# Shaping a minibinder against a corrinoid adenosyltransferase

The binder covers a patch of helices, short strands and loops on a corrinoid adenosyltransferase from Rikenellaceae. This surface mixes hydrophobic side chains with polar and charged ones, and the 65-residue minibinder meets it with its first two helices and the loop between them.

Target sequence: MKIYTRTGDRGTTSLAGGTRAPKNDPRIEAYGTVDELTAHTGYLHDMLDDRHSEQKAQLEQILDRLMSCASLLASEDTLMPKLPQIRPADIEQLETHIDRLQDGLPELRHFTLPCGHPFLSYSHICRTVCRRAERRTVNAADLYPTVPETVRRYLNRLSDYFYALGRRLGHDLGAEELRWEPQKDSRR

Starting binder: DLEEEVFKVLEEVVNLLVDSDDVDPYAVAYFVMARRRAIELLDSGDDAGARDAYRKIKKVLEKHR

Predicted structure:
């Protein structure tokens, strides 16, 4: 079997598992989007300082779990059982982190705009990329049933984590969450 | 030729890891990620980068055999 170095210009790419596949193969889209999320998560981690050492530690755990997700999405069926697995306990850990992030925050009764502090807005970037990674994982699992359901479930909960993280960081750093209001001034 | 050598080693590592009973899961993940990177570099024509990635994969093979 021969893989051409110039095949990238025809829309094919390296491997979906152990097999040559088009660049838009759902598995390649899924692990590529998890890679993108991993990079954004790492950048967010590096922006935080010792005031948020707990959140930095949470992000380090998340980075490890994202590497596991990417490897599971990229692997052929025969290797998949040998990889680090995403377990239900990993999802429960995210839920614990979310609860901790929300502790002491005011109840939100309106939609907010994703701005007010760079760390708040960057958490929303991570959130939206994470949601895209989940959609790509659903597409991959539809075609490759051996993709573990826990990968999708982890990414689903992780998007909630980034929402809660953005709120926590904004609150701690003195940002005001801007409200999205349908009509701000109807007296004119 | 470089492509042929890389794919031969990739197949050897897959067979080794599949047949192994007590391989470190993180070593398997490392191989999967390194394999992806090596193929991407080959597809882009970055032969120097592909050789470096190939060396890393070969170290995984030698460590587990």
């Amino acid at each position: 079997m021969k893989i051409y170095t110039r095949t990238g210009d025809r829309g094919t790419t390296s491997l979906a598992g152990g097999t040559r596949a088009p660049k838009n193969d759902p598995r390649i889209e899924a692990y590529g989007t998890v890679d993108e999320l991993t990079a954004h998560t790492g950048y967010l981690h590096d922006m935080l300082d010792d005031r948020h050492s707990e959140q930095k530690a949470q992000l380090e755990q998340i980075l490890d779990r994202l590497m596991s997700c990417a490897s599971l999405l990229a692997s052929e069926d025969t290797l998949m059982p040998k990889l680090p697995q995403i377990r239900p306990a990993d999802i429960e850990q995210l839920e614990t982190h979310i609860d901790r992030l929300q502790d002491g925050l005011p109840e939100l009764r309106h939609f907010t705009l994703p701005c007010g502090h760079p760390f708040l807005s960057y958490s929303h970037i991570c959130r939206t990329v994470c949601r895209r990674a989940e959609r790509r994982t659903v597409n991959a699992a539809d075609l490759y049933p051996t993709v573990p359901e826990t990968v999708r479930r982890y990414l689903n909960r992780l998007s909630d984590y980034f929402y809660a993280l953005g709120r926590r960081l904004g609150h701690d750093l003195g940002a005001e969450e801007l409200r999205w209001e349908p009509q701000k001034d109807s007296r004119r | 030729d470089l492509e042929e050598e890389v794919f031969k080693v990739l197949e050897e590592v897959v067979n080794l890891l599949v047949d192994s009973d007590d391989v470190d899961p993180y070593a398997v993940a490392y191989f999967v990620m390194a394999r992806r990177r090596a193929i991407e570099l080959l597809d882009s024509g970055d032969d120097a980068g592909a050789r470096d990635a190939y060396r890393k994969i070969k170290k995984v093979l030698e460590k587990h055999r």

All structures and binding outcomes here are computed, not measured. Each candidate is made from the running best and compared with it, and every substitution is in the binder.

## 1. V18A and I39L

The V18A/I39L candidate is classed as reducing predicted affinity. In helix 1, V18 rests against target T78 and L79 and makes a backbone hydrogen bond to target K82; alanine only grazes them. In helix 2, I39 contacts target S14 and L15, whereas leucine finds no steady partner. Either loss could be responsible, and the starting design remains the running best.

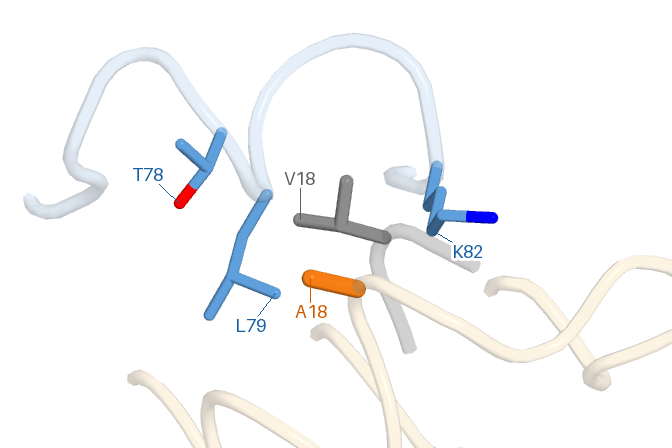
V18A beside target T78, L79 and K82, with the old side chain gray, the new one orange and target residues blue. Throughout, dashed lines are the polar contacts of just the one model drawn; the text counts only contacts that most of the models share.

## 2. F31I and D43N

The predicted effect of F31I with D43N is strongly unfavorable. Both lie in helix 2, where F31 leans on target L79 and D43 forms a salt bridge with target R20. Neither replacement keeps a steady contact, plausibly because isoleucine has less reach and asparagine has no charge. New hydrogen bonds from binder R36 and E40 do not make up the difference.

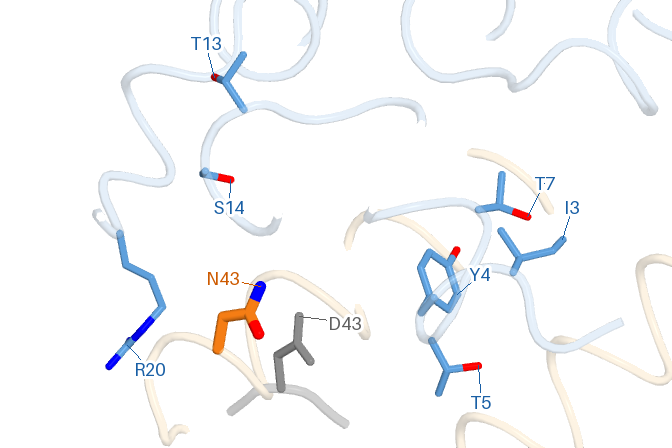
D43N with target residues including T13, S14 and R20.

## 3. V32N and R36Q

With V32N and R36Q, the binder may well bind much less avidly, according to the prediction. In helix 2, V32 sits against target S71 and A74, while R36 lies along target Y31 and A74 and pairs with target D35. The candidate cannot be placed reliably, so its contacts are unknown. Burying a polar amide in place of valine is one possible cost.

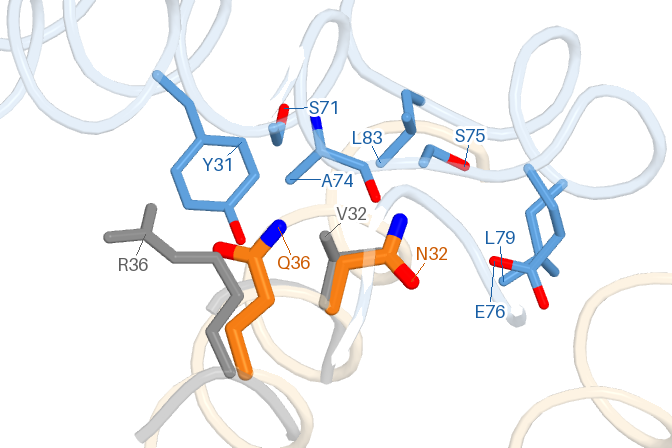
V32N and R36Q laid onto the earlier design's pose, near target Y31, S71, A74 and L79.

## 4. D43H

With D43H, the modelled binder appears to bind less tightly. The salt bridge to target R20 disappears, histidine merely brushes target K23, and binder R36 loses contact with target A74. This single substitution suggests that an acid suits position 43, given the basic target residues nearby.

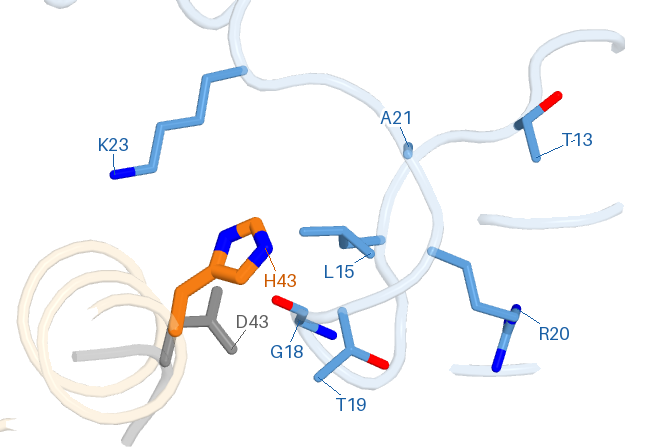
D43H with target residues including T13, R20 and K23.

## 5. F7R and F31K

For F7R with F31K, the computed verdict is far worse. F7, in helix 1, lightly contacts target L15, and F31 meets target L79. The candidate has no dependable pose to inspect. Positive charges are probably poor partners for these leucines, although the two substitutions cannot be judged separately.

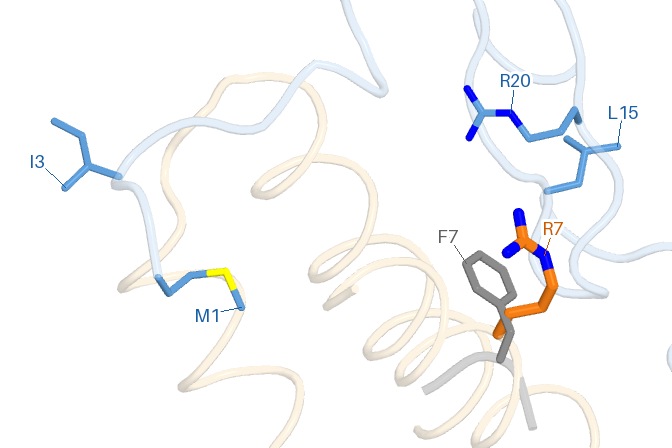
F7R near target M1, I3, L15 and R20.

## 6. L10S

Relative to the running best, L10S strengthens the predicted association. Neither leucine nor serine at this helix 1 position contacts the target steadily. Elsewhere, binder F7 gains target G18, binder R35 moves from target L15 to A16, and binder R36 loses target A74. A smaller residue may let the helices settle differently, but the contacts do not explain the gain. L10S is carried forward.

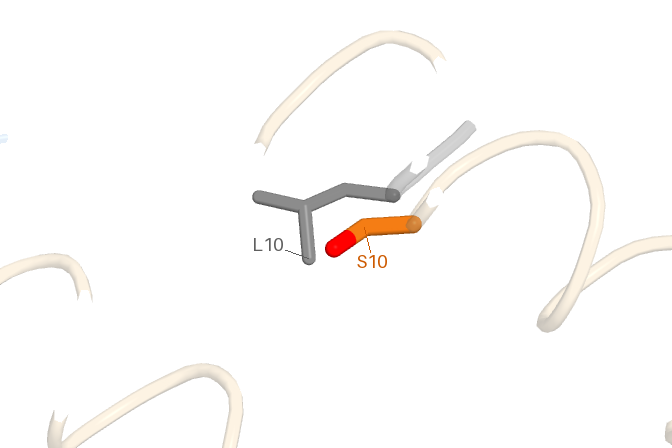
L10S, with no target residue close enough to be drawn.

## 7. M33R and R36W

The M33R/R36W candidate falls in the affinity-reducing class, by a large predicted margin. M33, in helix 2, nestles against target M67, A70 and S71. Arginine keeps only M67 of these and takes over the salt bridge to target D35 from position 36, where tryptophan now meets target I28 and Y31. Binder V32 also loses target S71. Retaining a salt bridge does not seem to compensate for disturbed packing.

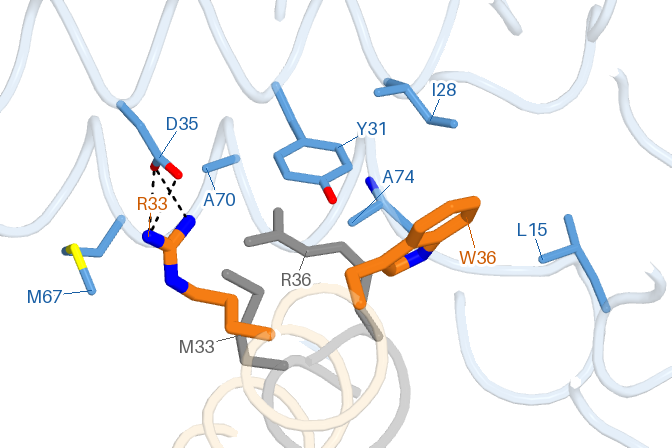
R36W and M33R among target residues including I28, Y31, D35 and M67.

## 8. E11R

E11R is predicted to be neutral for binding. Neither side chain at this helix 1 position engages the target steadily, which probably explains why even a charge reversal is tolerated. The running best keeps E11.

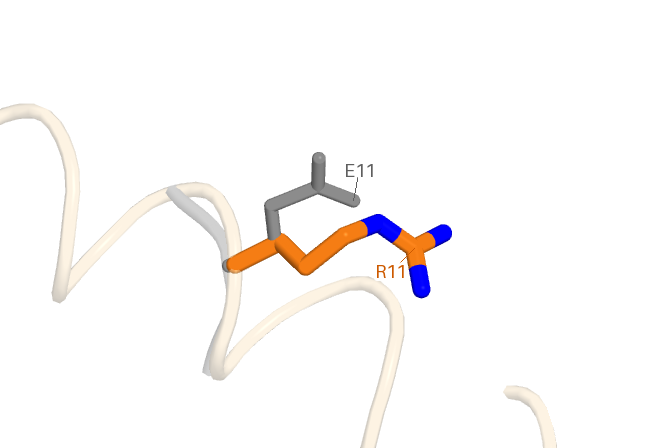
E11R, with no target residue near enough to appear.

## 9. R35H

With R35H, the binder is expected to bind less avidly. R35, in helix 2, contacts target A16 and forms a salt bridge with target E76. Histidine retains A16 and hydrogen-bonds to target S14 and the backbone of target L15, but gives up the bridge. Helix 1 gains contacts, while binder V32 loses target S75 and binder M33 loses target A70 and S71. The charge pair and helix 2 packing appear to be worth more than their replacements.

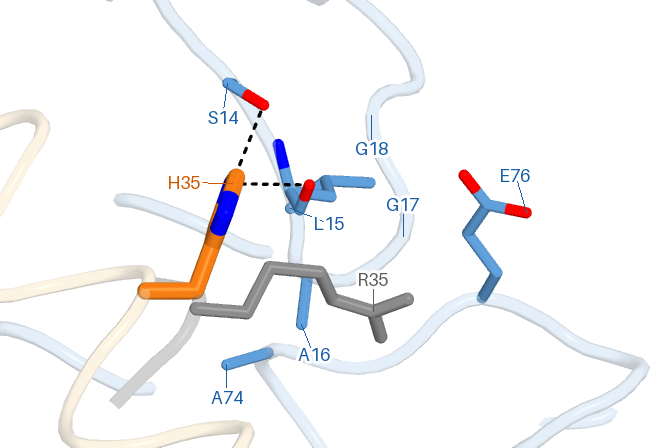
R35H with target residues including S14, L15, A16 and E76.

## 10. S20D

With S20D, the binder appears in the model to bind about as tightly. This loop residue hydrogen-bonds to target K82 through backbone, an interaction that survives the new side chain. Aspartate forms no salt bridge with the lysine, and a new contact between binder D43 and target G8 brings no evident benefit. S20 stays.

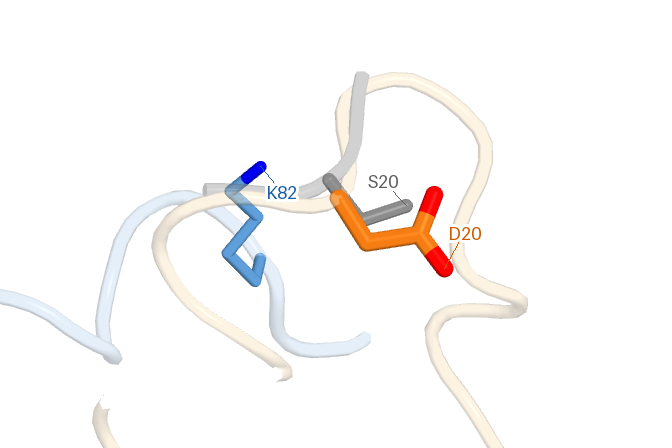
S20D beside target K82.

## 11. F7L

For F7L, the prediction is essentially no difference. In the running best, F7 lies against target S14 and G18. Leucine scarcely reaches them, while binder E3 gains a hydrogen bond to target S14. The ring seems dispensable here when another hydrophobic group replaces it, but F7 is retained.

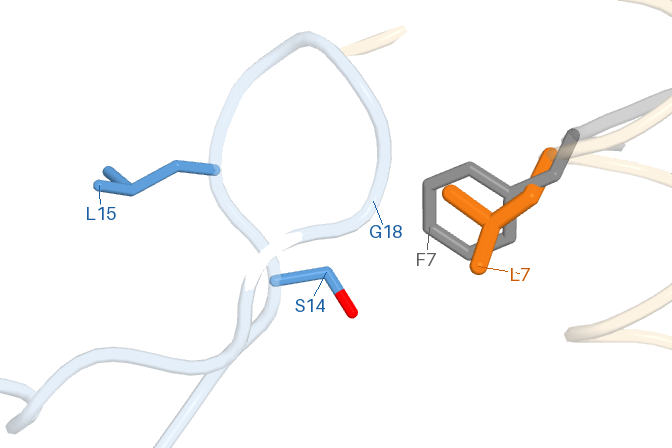
F7L near target S14, L15 and G18.

## 12. L17P and V32L

Compared with the running best, L17P with V32L greatly weakens the predicted association. L17 contacts target L79, and V32 fits against target S71, A74 and S75. No trustworthy pose emerges for the candidate. Proline could disrupt helix 1, and leucine could crowd the space valine fills, but neither is tested alone.

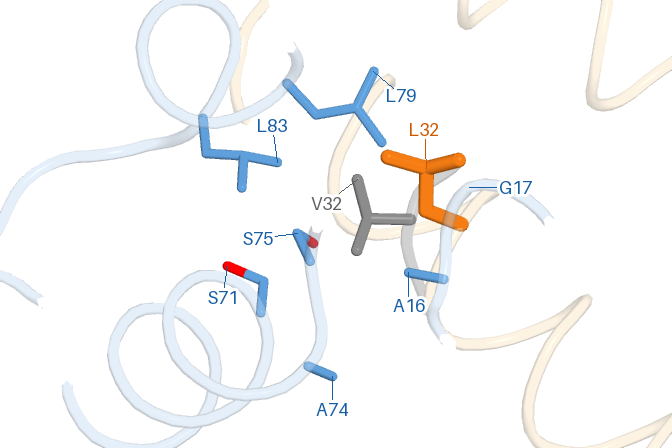
V32L with target residues including S71, A74, S75 and L79.

## 13. A29G

A29G is classified as lowering computed affinity. Alanine in helix 2 rests on target P84, whereas glycine makes only glancing contact with target S71, L83 and P84. Although binder V32 gains target L83, removing the methyl group probably loosens the fit, and glycine also tends to destabilize helices.

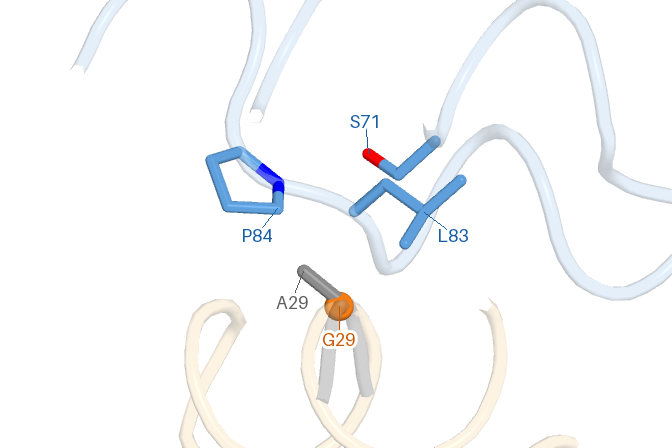
A29G near target S71, L83 and P84.

## 14. R36M and I39L

The predicted effect of R36M with I39L is favorable. Methionine gives up the salt bridge to target D35, keeps target Y31 and adds target A74, surfaces that suit a flexible nonpolar chain. L39 reaches target S14 and L15, where I39 meets only S14. Binder E4 gains a salt bridge with target R20, binder F7 moves to target L15 and R20, and binder L17 loses target L79.

Both substitutions are carried forward, and neither can take the credit alone. I39L also appears in the first candidate, where it makes no steady contact, so its fit seems to depend on the rest of the design.

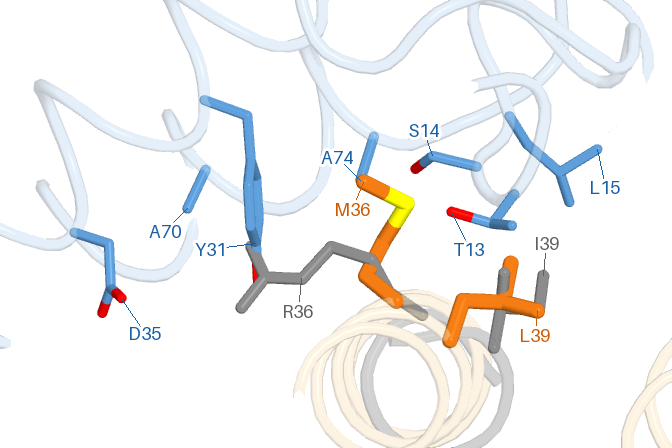
R36M and I39L with target residues including S14, L15, Y31, D35 and A74.

## 15. E3D and D43T

With E3D and D43T, the binder may well bind less avidly in the model. E3, in helix 1, skims target T7 and T13, while aspartate skims target L15 and A16. D43 now hydrogen-bonds to target T13 and pairs with target K23; threonine contacts target L15 instead. The pose shifts, and the salt bridge between binder E4 and target R20 is lost. The result again fits a preference for acid at position 43, though E3D may contribute. The running best is unchanged.

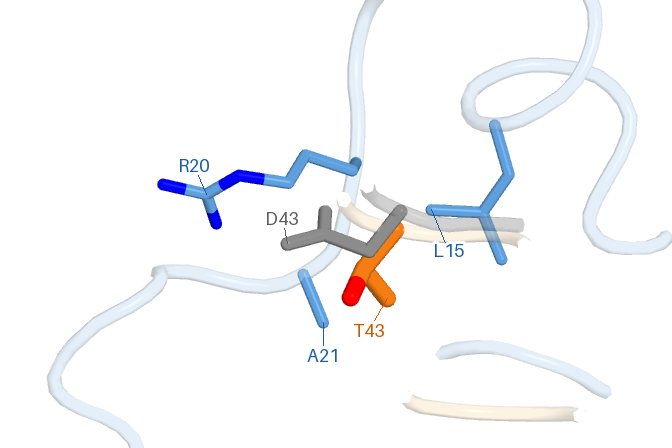
D43T near target L15, R20 and A21, with the old binder laid onto the new pose.

## The resulting design

The overall best is candidate 14, carrying L10S, R36M and I39L. It is predicted to bind far better than the start, with a confidently modelled interface.

Final binder: DLEEEVFKVSEEVVNLLVDSDDVDPYAVAYFVMARMRALELLDSGDDAGARDAYRKIKKVLEKHR

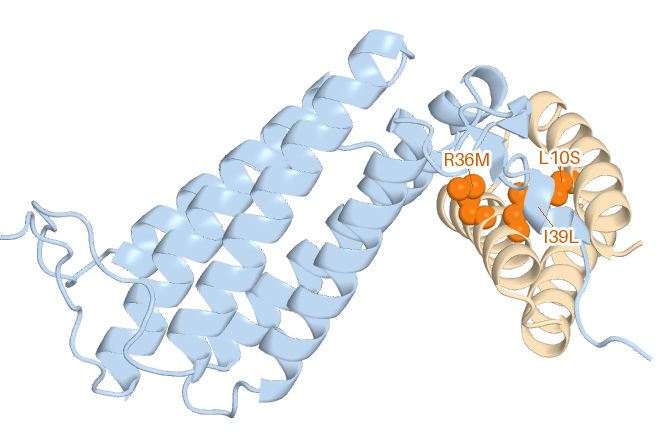
The whole final complex, with the target pale blue, the binder pale orange and side chains that differ from the start as orange spheres.

## What this target wants

The predictions favor a largely nonpolar face on helix 2. Binder P25, V28 and a small A29 cover target L83 and P84, while V32, M33 and M36 fit against target Y31, M67, S71, A74 and S75. Binder V14, V18, V28 and F31 surround target L79, and F7 and L39 meet target L15. Serine is favored over leucine at binder position 10, for unclear reasons.

Polar contacts complete the interface: binder R35 with target E76, binder D43 with target K23, and binder E4 with target R20. Binder Y26 hydrogen-bonds to target D64 and R65, and the end of helix 1 and the following loop hold target K82 through backbone hydrogen bonds. Binder positions 7, 11 and 20 tolerate the single substitutions tried.

The predictions argue against histidine at binder position 35, a neutral residue at 43 and glycine at 29. Less certainly, because the evidence comes from paired substitutions, they also discourage shrinking V18 or F31, replacing V32, putting proline in helix 1, and introducing charge or great bulk into the nonpolar face.